User: My target is a tetratricopeptide repeat protein from Cytophagales, possibly just one domain of it, and my binder is an antibody Fv.

Target: MSNLSRIDLLKQFVKDEPDNPFNLYALALEYQNTDVGQAVRYFDQLLAQHPEYLPTYFHAAALQAELEAIEKAQVIYKAGIELATAQNDQHSLRELKNAYQNFLFENDLED

Starting design: VH: QVQLQQSGTELKKPGASVKISCKATGYSIKDDSVEWIKQRPGHGLEWIGEILPYLELENYNENFKGKATFTANTSSNTVYMQLSSLTSEDSAVYYCARLAFLKGLDYWGQGTLVTVSA VL: DIVMTQSQKFMSTSVGDRVSVTCKASQNNPFATAWYQEKPGQSPKTLIYSASKRASGVPDRFTGSASGTDFTLTITNVQSEDLAEYFCQQSSGIIITFGGGTKLEIK

In silico complex, binder last:
Amino acid sequence: MSNLSRIDLLKQFVKDEPDNPFNLYALALEYQNTDVGQAVRYFDQLLAQHPEYLPTYFHAAALQAELEAIEKAQVIYKAGIELATAQNDQHSLRELKNAYQNFLFENDLED
Amino acid sequence: QVQLQQSGTELKKPGASVKISCKATGYSIKDDSVEWIKQRPGHGLEWIGEILPYLELENYNENFKGKATFTANTSSNTVYMQLSSLTSEDSAVYYCARLAFLKGLDYWGQGTLVTVSA
Amino acid sequence: DIVMTQSQKFMSTSVGDRVSVTCKASQNNPFATAWYQEKPGQSPKTLIYSASKRASGVPDRFTGSASGTDFTLTITNVQSEDLAEYFCQQSSGIIITFGGGTKLEIK
């Protein structure tokens, strides 16, 4: 199945199950290497409508950092760390903290 | 600066329709969803639904399916809500608002009063 | 669907007092919980998002807190301009649900 065919199918899944964040998440991942503007839009929608959906944060922050949207990336990393802490998800918390520390170092920032 | 400018007050008869506009400035409606909210005195705030122009998708509160219809004109940066088959229960102030990532409904229109009376 | 209950429809207080507006949610989802202020003749304005984070420009005397499904907006050192209706709100995916509102009157 081509990338365009998967995107069309995922858009239909979003219409069929609009409350399911996985479909938006999968759309964002399909777009992130081919249409960065759309990937950002779907990650922003996830953060707006499903702020408790933890898988979004790592990828959304990393994409914003790659786009040099430094303030936005920092906000997303910090929110993800807070959520992982609140959910008691130690694996995700370590992953987000490590990514955040690398982000701070690469951008000459201090928290 | 972000602003949502709504169309003016409407006086309608039962059975009529009304179309409310919400023009955005300071951002593109292709980038964010627009939410519609109803406020009747004594009934608080009630979410009607949303339009996501970038997905060509509208989602409705079940109570408003068949009552409200959303459209968008991206070239004028404007979203619309049409209310059909008006009754006195539709008399309210209607707001459009932007749902922002991690910040809730961060910008609201000024509201549009709709009055339905015989 | 989410149910948001603000059992106090009206509250009366005086300048300088401390007041708490309460909201009970059917789901424990603080990250998707917000508080809005609607002053007379004005559209609603965001006070608190993610249960406890103040929106830009909101004075420190406004504090949000959560305990399980119980959410509280606390106003310390109440000012005359705090005369407003206060709404809690929670999101569950696309669905947005508001509490019924609490009108705060200043004596």
């Amino acid at each position: 199945m081509s990338n365009l065919s998967r995107i069309d199918l995922l858009k239909q899944f979003v219409k069929d199950e609009p409350d399911n964040p996985f479909n938006l998440y999968a759309l964002a991942l399909e777009y992130q290497n081919t249409d960065v503007g759309q990937a950002v839009r779907y990650f922003d929608q996830l953060l707006a409508q499903h702020p408790e959906y933890l898988p979004t944060y790592f990828h959304a922050a990393a994409l914003q950092a790659e786009l040099e949207a430094i303030e936005k990336a920092q906000v997303i990393y910090k929110a993800g760390i807070e959520l992982a802490t609140a959910q008691n998800d130690q694996h995700s918390l370590r992953e987000l903290k490590n990514a955040y520390q690398n982000f701070l170092f690469e951008n000459d920032l201090e928290d | 600066q972000v602003q949502l400018q709504q169309s003016g007050t409407e006086l309608k008869k039962p059975g009529a329709s009304v179309k409310i506009s919400c023009k955005a400035t300071g951002y593109s409606i292709k980038d964010d969803s627009v939410e519609w909210i109803k406020q009747r005195p004594g009934h608080g705030l009630e979410w009607i639904g949303e339009i996501l122009p970038y997905l060509e998708l509208e989602n409705y509160n079940e109570n408003f399916k068949g009552k409200a219809t959303f459209t968008a004109n991206t070239s004028s940066n404007t979203v619309y809500m049409q209310l059909s088959s008006l009754t006195s229960e539709d008399s309210a102030v209607y707001y459009c608002a932007r749902l922002a990532f991690l910040k809730g409904l961060d910008y609201w229109g000024q509201g549009t009063l709709v009055t339905v009376s015989a | 669907d989410i149910v948001m209950t603000q059992s106090q429809k009206f509250m009366s207080t005086s300048v300088g007092d401390r007041v708490s507006v309460t909201c009970k949610a059917s789901q424990n989802n603080p990250f998707a919980t917000a508080w809005y202020q609607e002053k007379p003749g004005q559209s609603p304005k965001t006070l608190i998002y993610s249960a406890s984070k103040r929106a830009s420009g909101v004075p420190d005397r406004f504090t949000g807190s959560a305990s399980g499904t119980d959410f509280t907006l606390t106003i310390t050192n109440v000012q005359s301009e705090d005369l407003a209706e206060y709404f809690c709100q929670q999101s569950s995916g696309i669905i947005i649900t508001f509490g019924g509102g609490t009108k705060l009157e200043i004596k």

How does the design sit?

Reply: Every structure and outcome here is computed, with no experiment behind it. Numbering runs sequentially along each chain, and binder residues are marked VH or VL.

The VH loops cover a helical stretch of the target from R41 to Q49, with CDR-H2 also reaching K15 and P18. VL CDR-L1 rests on the target's P51 and E52 and the helix bearing E82, L83 and A86. VL K53 forms a salt bridge with E82, and CDR-L3 meets P18 and D19.

User: VH E56, in CDR-H2, only grazes target K15. Does E56D help or hurt?

Reply: Neither, by prediction. The shorter acid also just brushes K15, so the swap probably matters little at this fringe. The starting design remains the baseline.

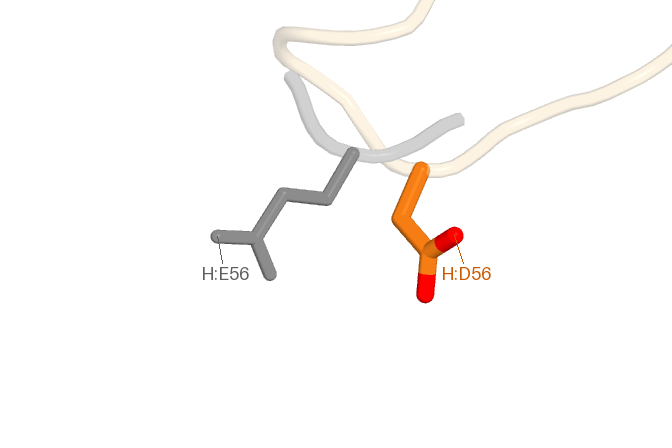
VH E56D, with the old side chain gray and the new one orange; target residues, blue in close-ups, are too distant to be drawn here. These views use one predicted model apiece and draw its polar contacts as dashes; the description keeps to bonds found in a majority of the models.

User: VH Y54 hydrogen-bonds to target R41 and Q45 and packs against both, plus Y42. What verdict would you give Y54F?

Reply: Favourable; predicted binding goes up. Phenylalanine gives up the hydrogen bonds and lies against target Q38 and R41. The ring seems to be the useful part, and the hydroxyl may not repay the cost of leaving water. This mutant becomes the baseline.

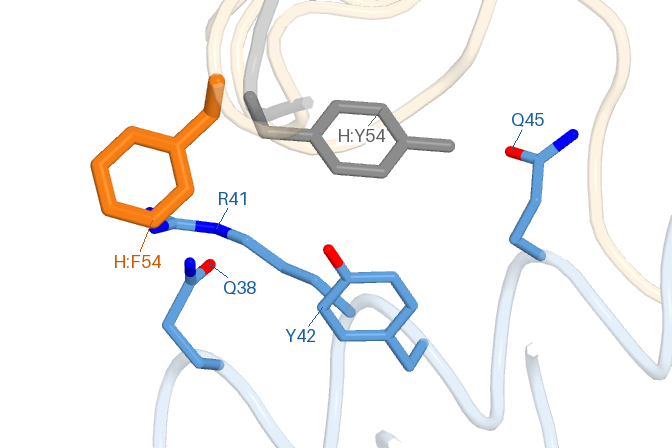
VH Y54F with target Q38, R41, Y42 and Q45.

User: VH E56 still has only a glancing contact with target K15. True or false: E56D would cost this new baseline some binding.

Reply: False; predicted binding is retained. Aspartate keeps the charge and the same faint contact, and the baseline is unchanged.

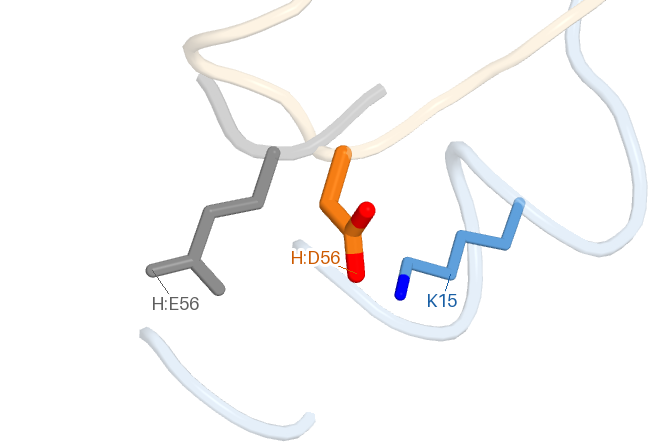
VH E56D beside target K15.

User: VL I94, in CDR-L3, packs on target P18, and its backbone hydrogen-bonds to D19. I'm planning to introduce I94E. What happens?

Reply: Predicted binding decreases. Glutamate lies against P18 and D19, but the hydrogen bond is gone and two negative charges now sit close together, which is the likely problem. Elsewhere, VH L55 gains target L24 while VH L52 loses Q45. Isoleucine stays.

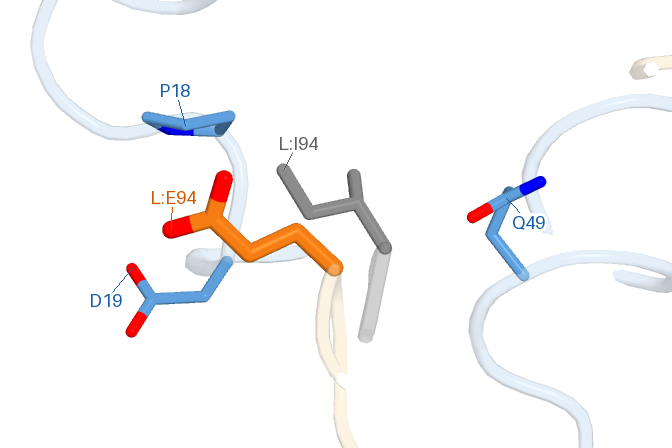
VL I94E with target P18, D19 and Q49.

User: VL A32, in CDR-L1, rests on target P51. Does A32P undermine what the baseline does well?

Reply: Yes, the prediction is weaker. Proline still rests on P51, but VL N29 loses its contact with target E52. The rigid ring may reshape the loop, so alanine is kept.

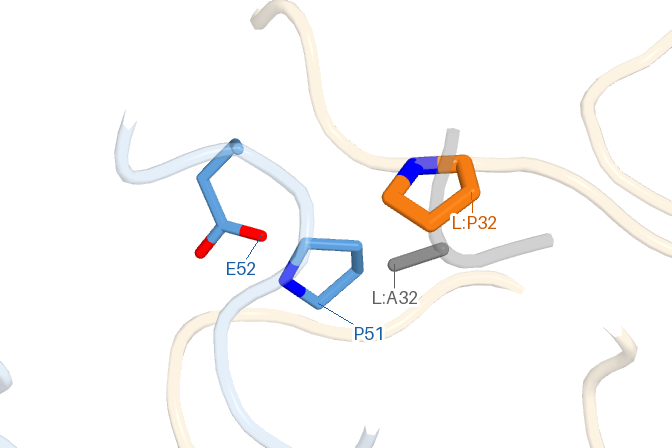
VL A32P next to target P51 and E52.

User: VH L102, in CDR-H3, packs against target L47 and Y57 and shares a backbone hydrogen bond with L47. Does L102I help or hurt?

Reply: It hurts predicted binding. Isoleucine only skims target L47, A48, V75 and A79, and the hydrogen bond disappears. It is similarly hydrophobic, but branching next to the backbone probably keeps it from settling in. Leucine stays.

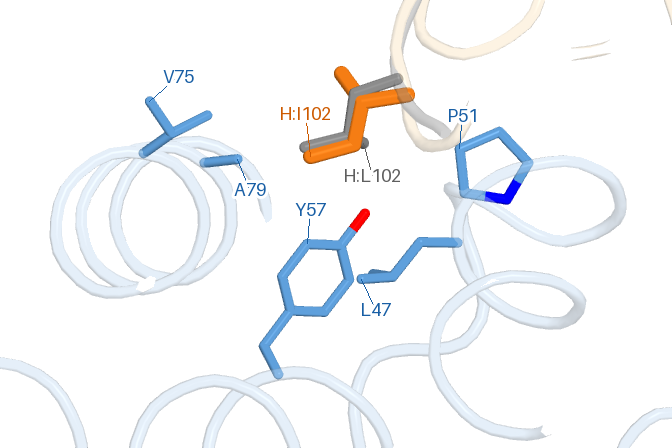
VH L102I among target L47, Y57, V75 and A79.

User: In the baseline's CDR-H1, VH D31 forms a salt bridge with target R41, and VH S33 lightly touches Q45. What is your verdict on D31Q and S33Y together?

Reply: Very unfavourable; predicted binding drops sharply. The Fv adopts a different pose, with VH Q31 against target A69 and making a backbone hydrogen bond to K72, and VH Y33 hydrogen-bonding to D44. Losing the salt bridge, adding bulk, or both could be responsible. Neither swap is kept.

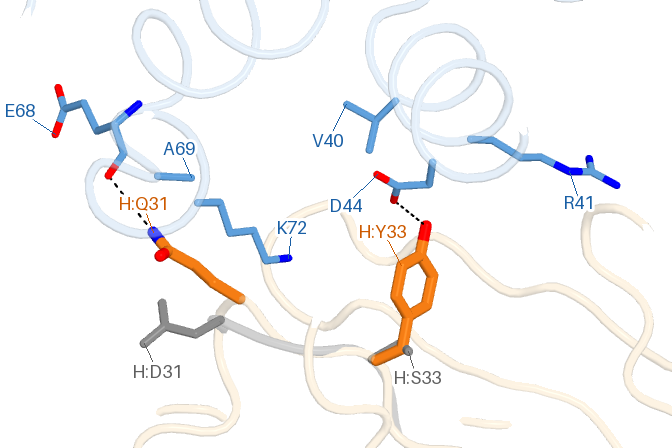
VH D31Q and S33Y, with the old binder laid onto the new pose, near target R41, D44, A69 and K72.

User: VL G93, in CDR-L3, just brushes target D19, Q49 and H50. True or false: G93S would cost some binding.

Reply: True, binding is lost in the prediction. Serine packs on D19 and hydrogen-bonds to its backbone, and VH L99 gains target Q49, but VL F31 leaves A86. Even a small side chain may nudge the Fv out of place here. Glycine remains.

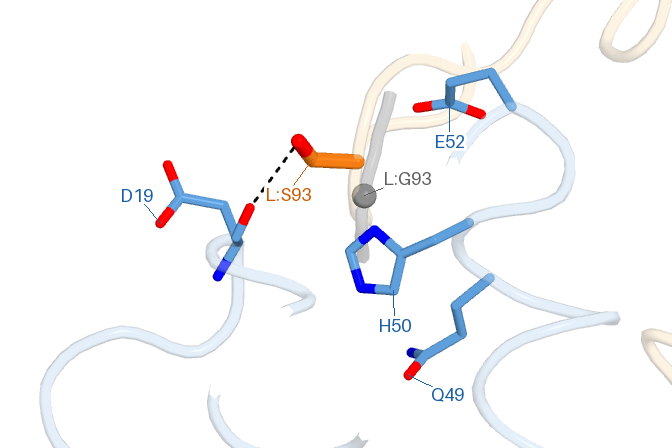
VL G93S with target D19, Q49, H50 and E52.

User: VH L99, in CDR-H3, sits against target A48. Suppose I introduce L99R. What happens?

Reply: Predicted binding increases. Arginine lies along target Q49, and VL G93 gains a backbone-to-backbone hydrogen bond with that same residue. A long side chain with a polar tip plausibly suits this polar end of the helix better than leucine. L99R joins Y54F in the baseline.

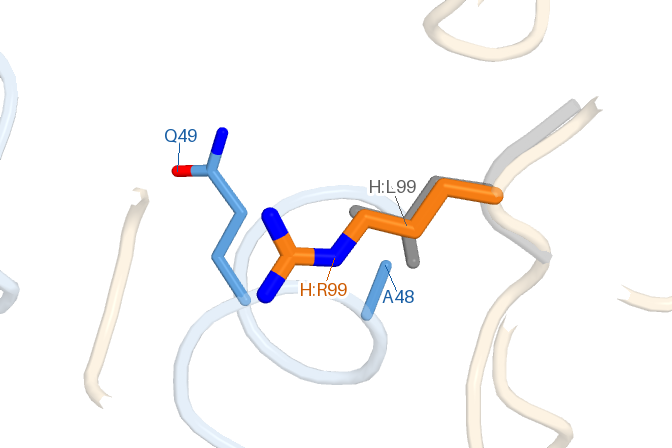
VH L99R beside target A48 and Q49.

User: VL A32 now makes only light contact with target P51. Does A32L undermine the baseline?

Reply: Yes, predicted binding falls a long way. Leucine presses on P51 and E52. VL F31 shifts from target E82 and A86 toward P51, and VL G93 loses its bond to Q49, although VH F101 picks up I76. Together with the proline mutant, this suggests little room for anything beyond alanine, which stays.

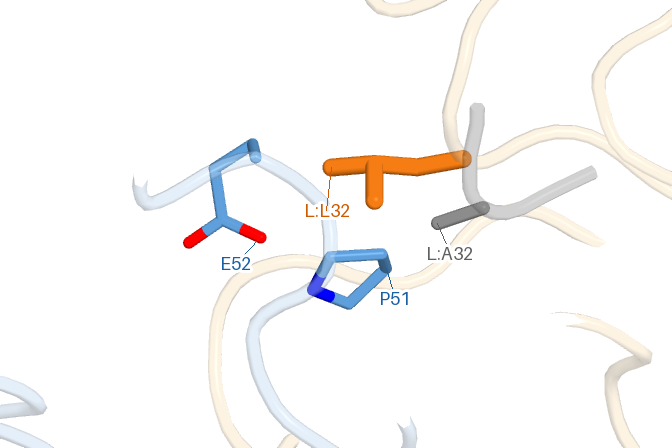
VL A32L against target P51 and E52.

User: VH D31 still holds its salt bridge to target R41. Does D31G alone help or hurt?

Reply: It hurts badly in the prediction. Glycine scarcely reaches R41 and has no charge to pair with it. This single swap points to the salt bridge as an anchor, though added loop flexibility could contribute. Aspartate is kept.

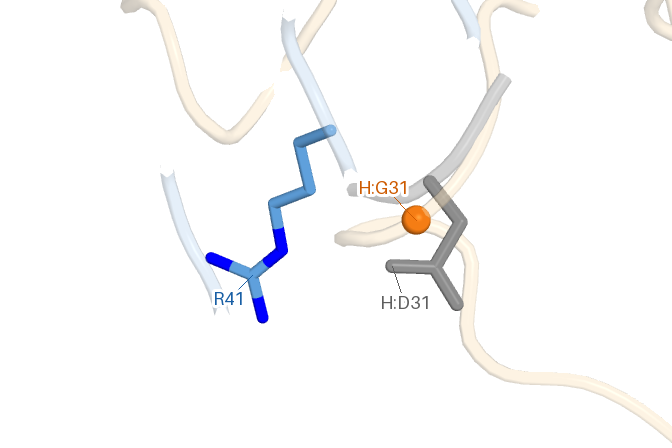
VH D31G facing target R41.

User: VH L52 packs against target Q45, and VH E56 grazes K15. What verdict would you give L52V with E56D?

Reply: Favourable; computed binding rises. Valine only skims Q45, while VH D56 makes a backbone hydrogen bond to K15. Perhaps the shorter side chains let CDR-H2 settle closer. E56D alone is neutral on earlier baselines and L52V is untested alone, so the credit goes to the pair. Both enter the baseline.

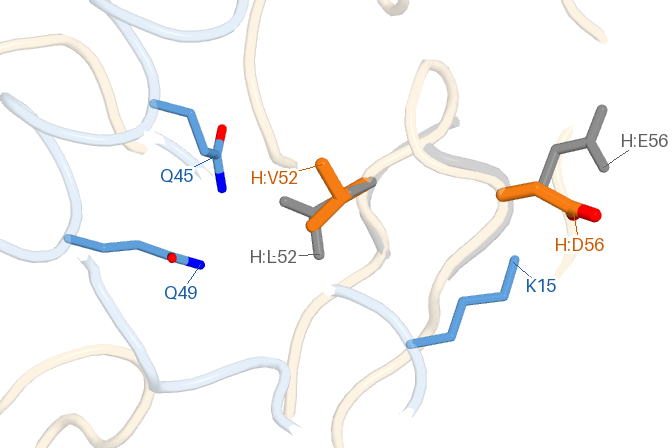
VH L52V and E56D with target K15, Q45 and Q49.

User: VL F31 lies across target E82, L83 and A86. True or false: F31V would cost some binding.

Reply: True, according to the prediction. Valine contacts target P51 instead, apparently too short to span to that helix. VL G93 loses its bond to Q49 and VL I94 leaves P18. New VH contacts with target Q45 and I76 do not compensate, so phenylalanine stays.

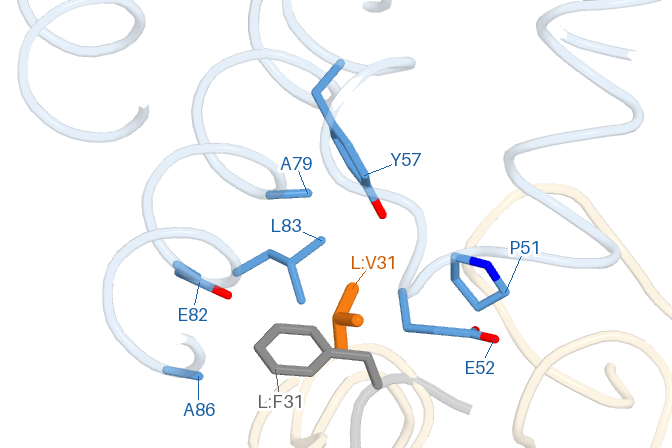
VL F31V with target P51, E82, L83 and A86.

User: VL G93 has its backbone hydrogen bond to target Q49. I'm planning to introduce G93D. What happens?

Reply: Predicted binding decreases steeply. Aspartate hydrogen-bonds to target H50 and makes a backbone bond to E52, but sits near E52's like charge. The Q49 bond goes, as do VH L102's bond to L47 and the contacts of VH F54 with Q45 and VL F31 with A86, despite other VH gains at R41 and Q45. As with serine, a side chain seems to disturb the fit, and repulsion probably adds to it. Glycine stays.

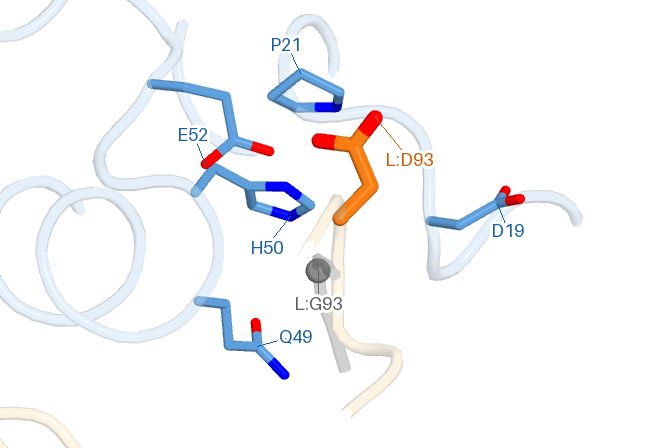
VL G93D near target D19, Q49, H50 and E52.

User: In this baseline, VH F54 packs against target R41, Y42 and Q45. Does F54D undermine that?

Reply: Yes, predicted binding weakens. Aspartate keeps only the R41 contact, and VH L55 and D56 lose their backbone bonds to target K15, although neighbouring residues gain packing on Q45 and V14. Even beside an arginine, an acid seems a poor substitute for a broad ring. Phenylalanine is kept.

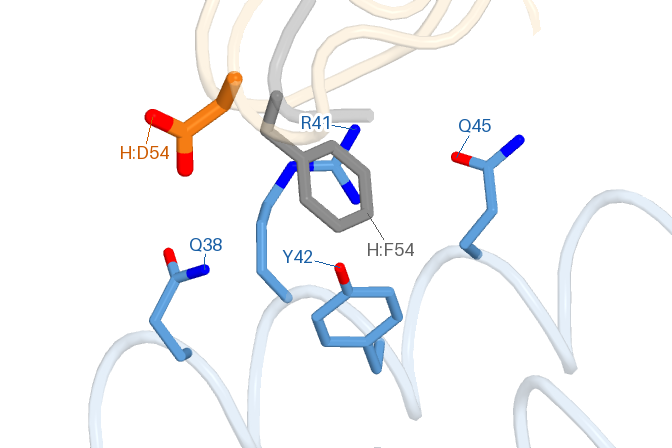
VH F54D with target Q38, R41, Y42 and Q45.

User: Which design comes out best overall?

Reply: The one carrying VH L52V, Y54F, E56D and L99R, with VL unchanged. It is predicted to bind far better than the start, and its modelled interface is confident.

Final design: VH: QVQLQQSGTELKKPGASVKISCKATGYSIKDDSVEWIKQRPGHGLEWIGEIVPFLDLENYNENFKGKATFTANTSSNTVYMQLSSLTSEDSAVYYCARRAFLKGLDYWGQGTLVTVSA VL: DIVMTQSQKFMSTSVGDRVSVTCKASQNNPFATAWYQEKPGQSPKTLIYSASKRASGVPDRFTGSASGTDFTLTITNVQSEDLAEYFCQQSSGIIITFGGGTKLEIK

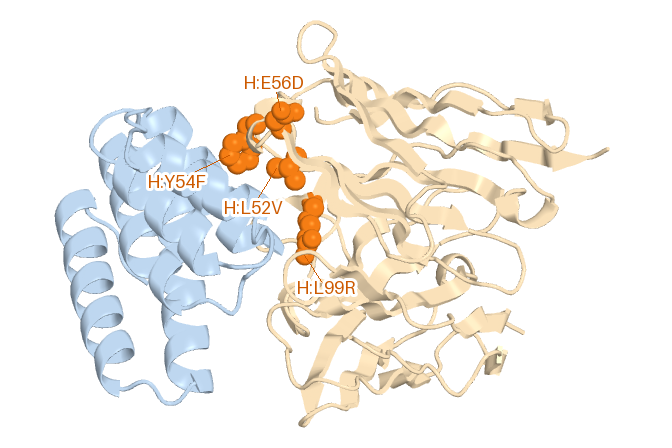
The whole final complex, with the target pale blue, the binder pale orange and the side chains that differ from the start as orange spheres.

User: So what does this target want from a binder?

Reply: The predictions favour an acid at VH 31 to pair with target R41, and phenylalanine at VH 54 over R41, Y42 and Q45. They prefer arginine at VH 99, by A48 and Q49, and leucine at VH 102 against L47 and Y57. Valine at VH 52 with aspartate at VH 56 works as a pair, accompanied by backbone bonds to K15.

In VL, they favour a large ring at 31 to reach target E82, L83 and A86, alanine at 32, glycine at 93 beside Q49, and isoleucine at 94 over P18. VH E50, VH F101 and VL K53 also hold contacts in the final model, but no mutant tests them.

They argue against acids near target D19 and E52, added bulk at VL 32 or 93, isoleucine at VH 102, and removing the VH 31 charge or the rings at VH 54 and VL 31. A new local contact is not enough when it dislodges others across the interface.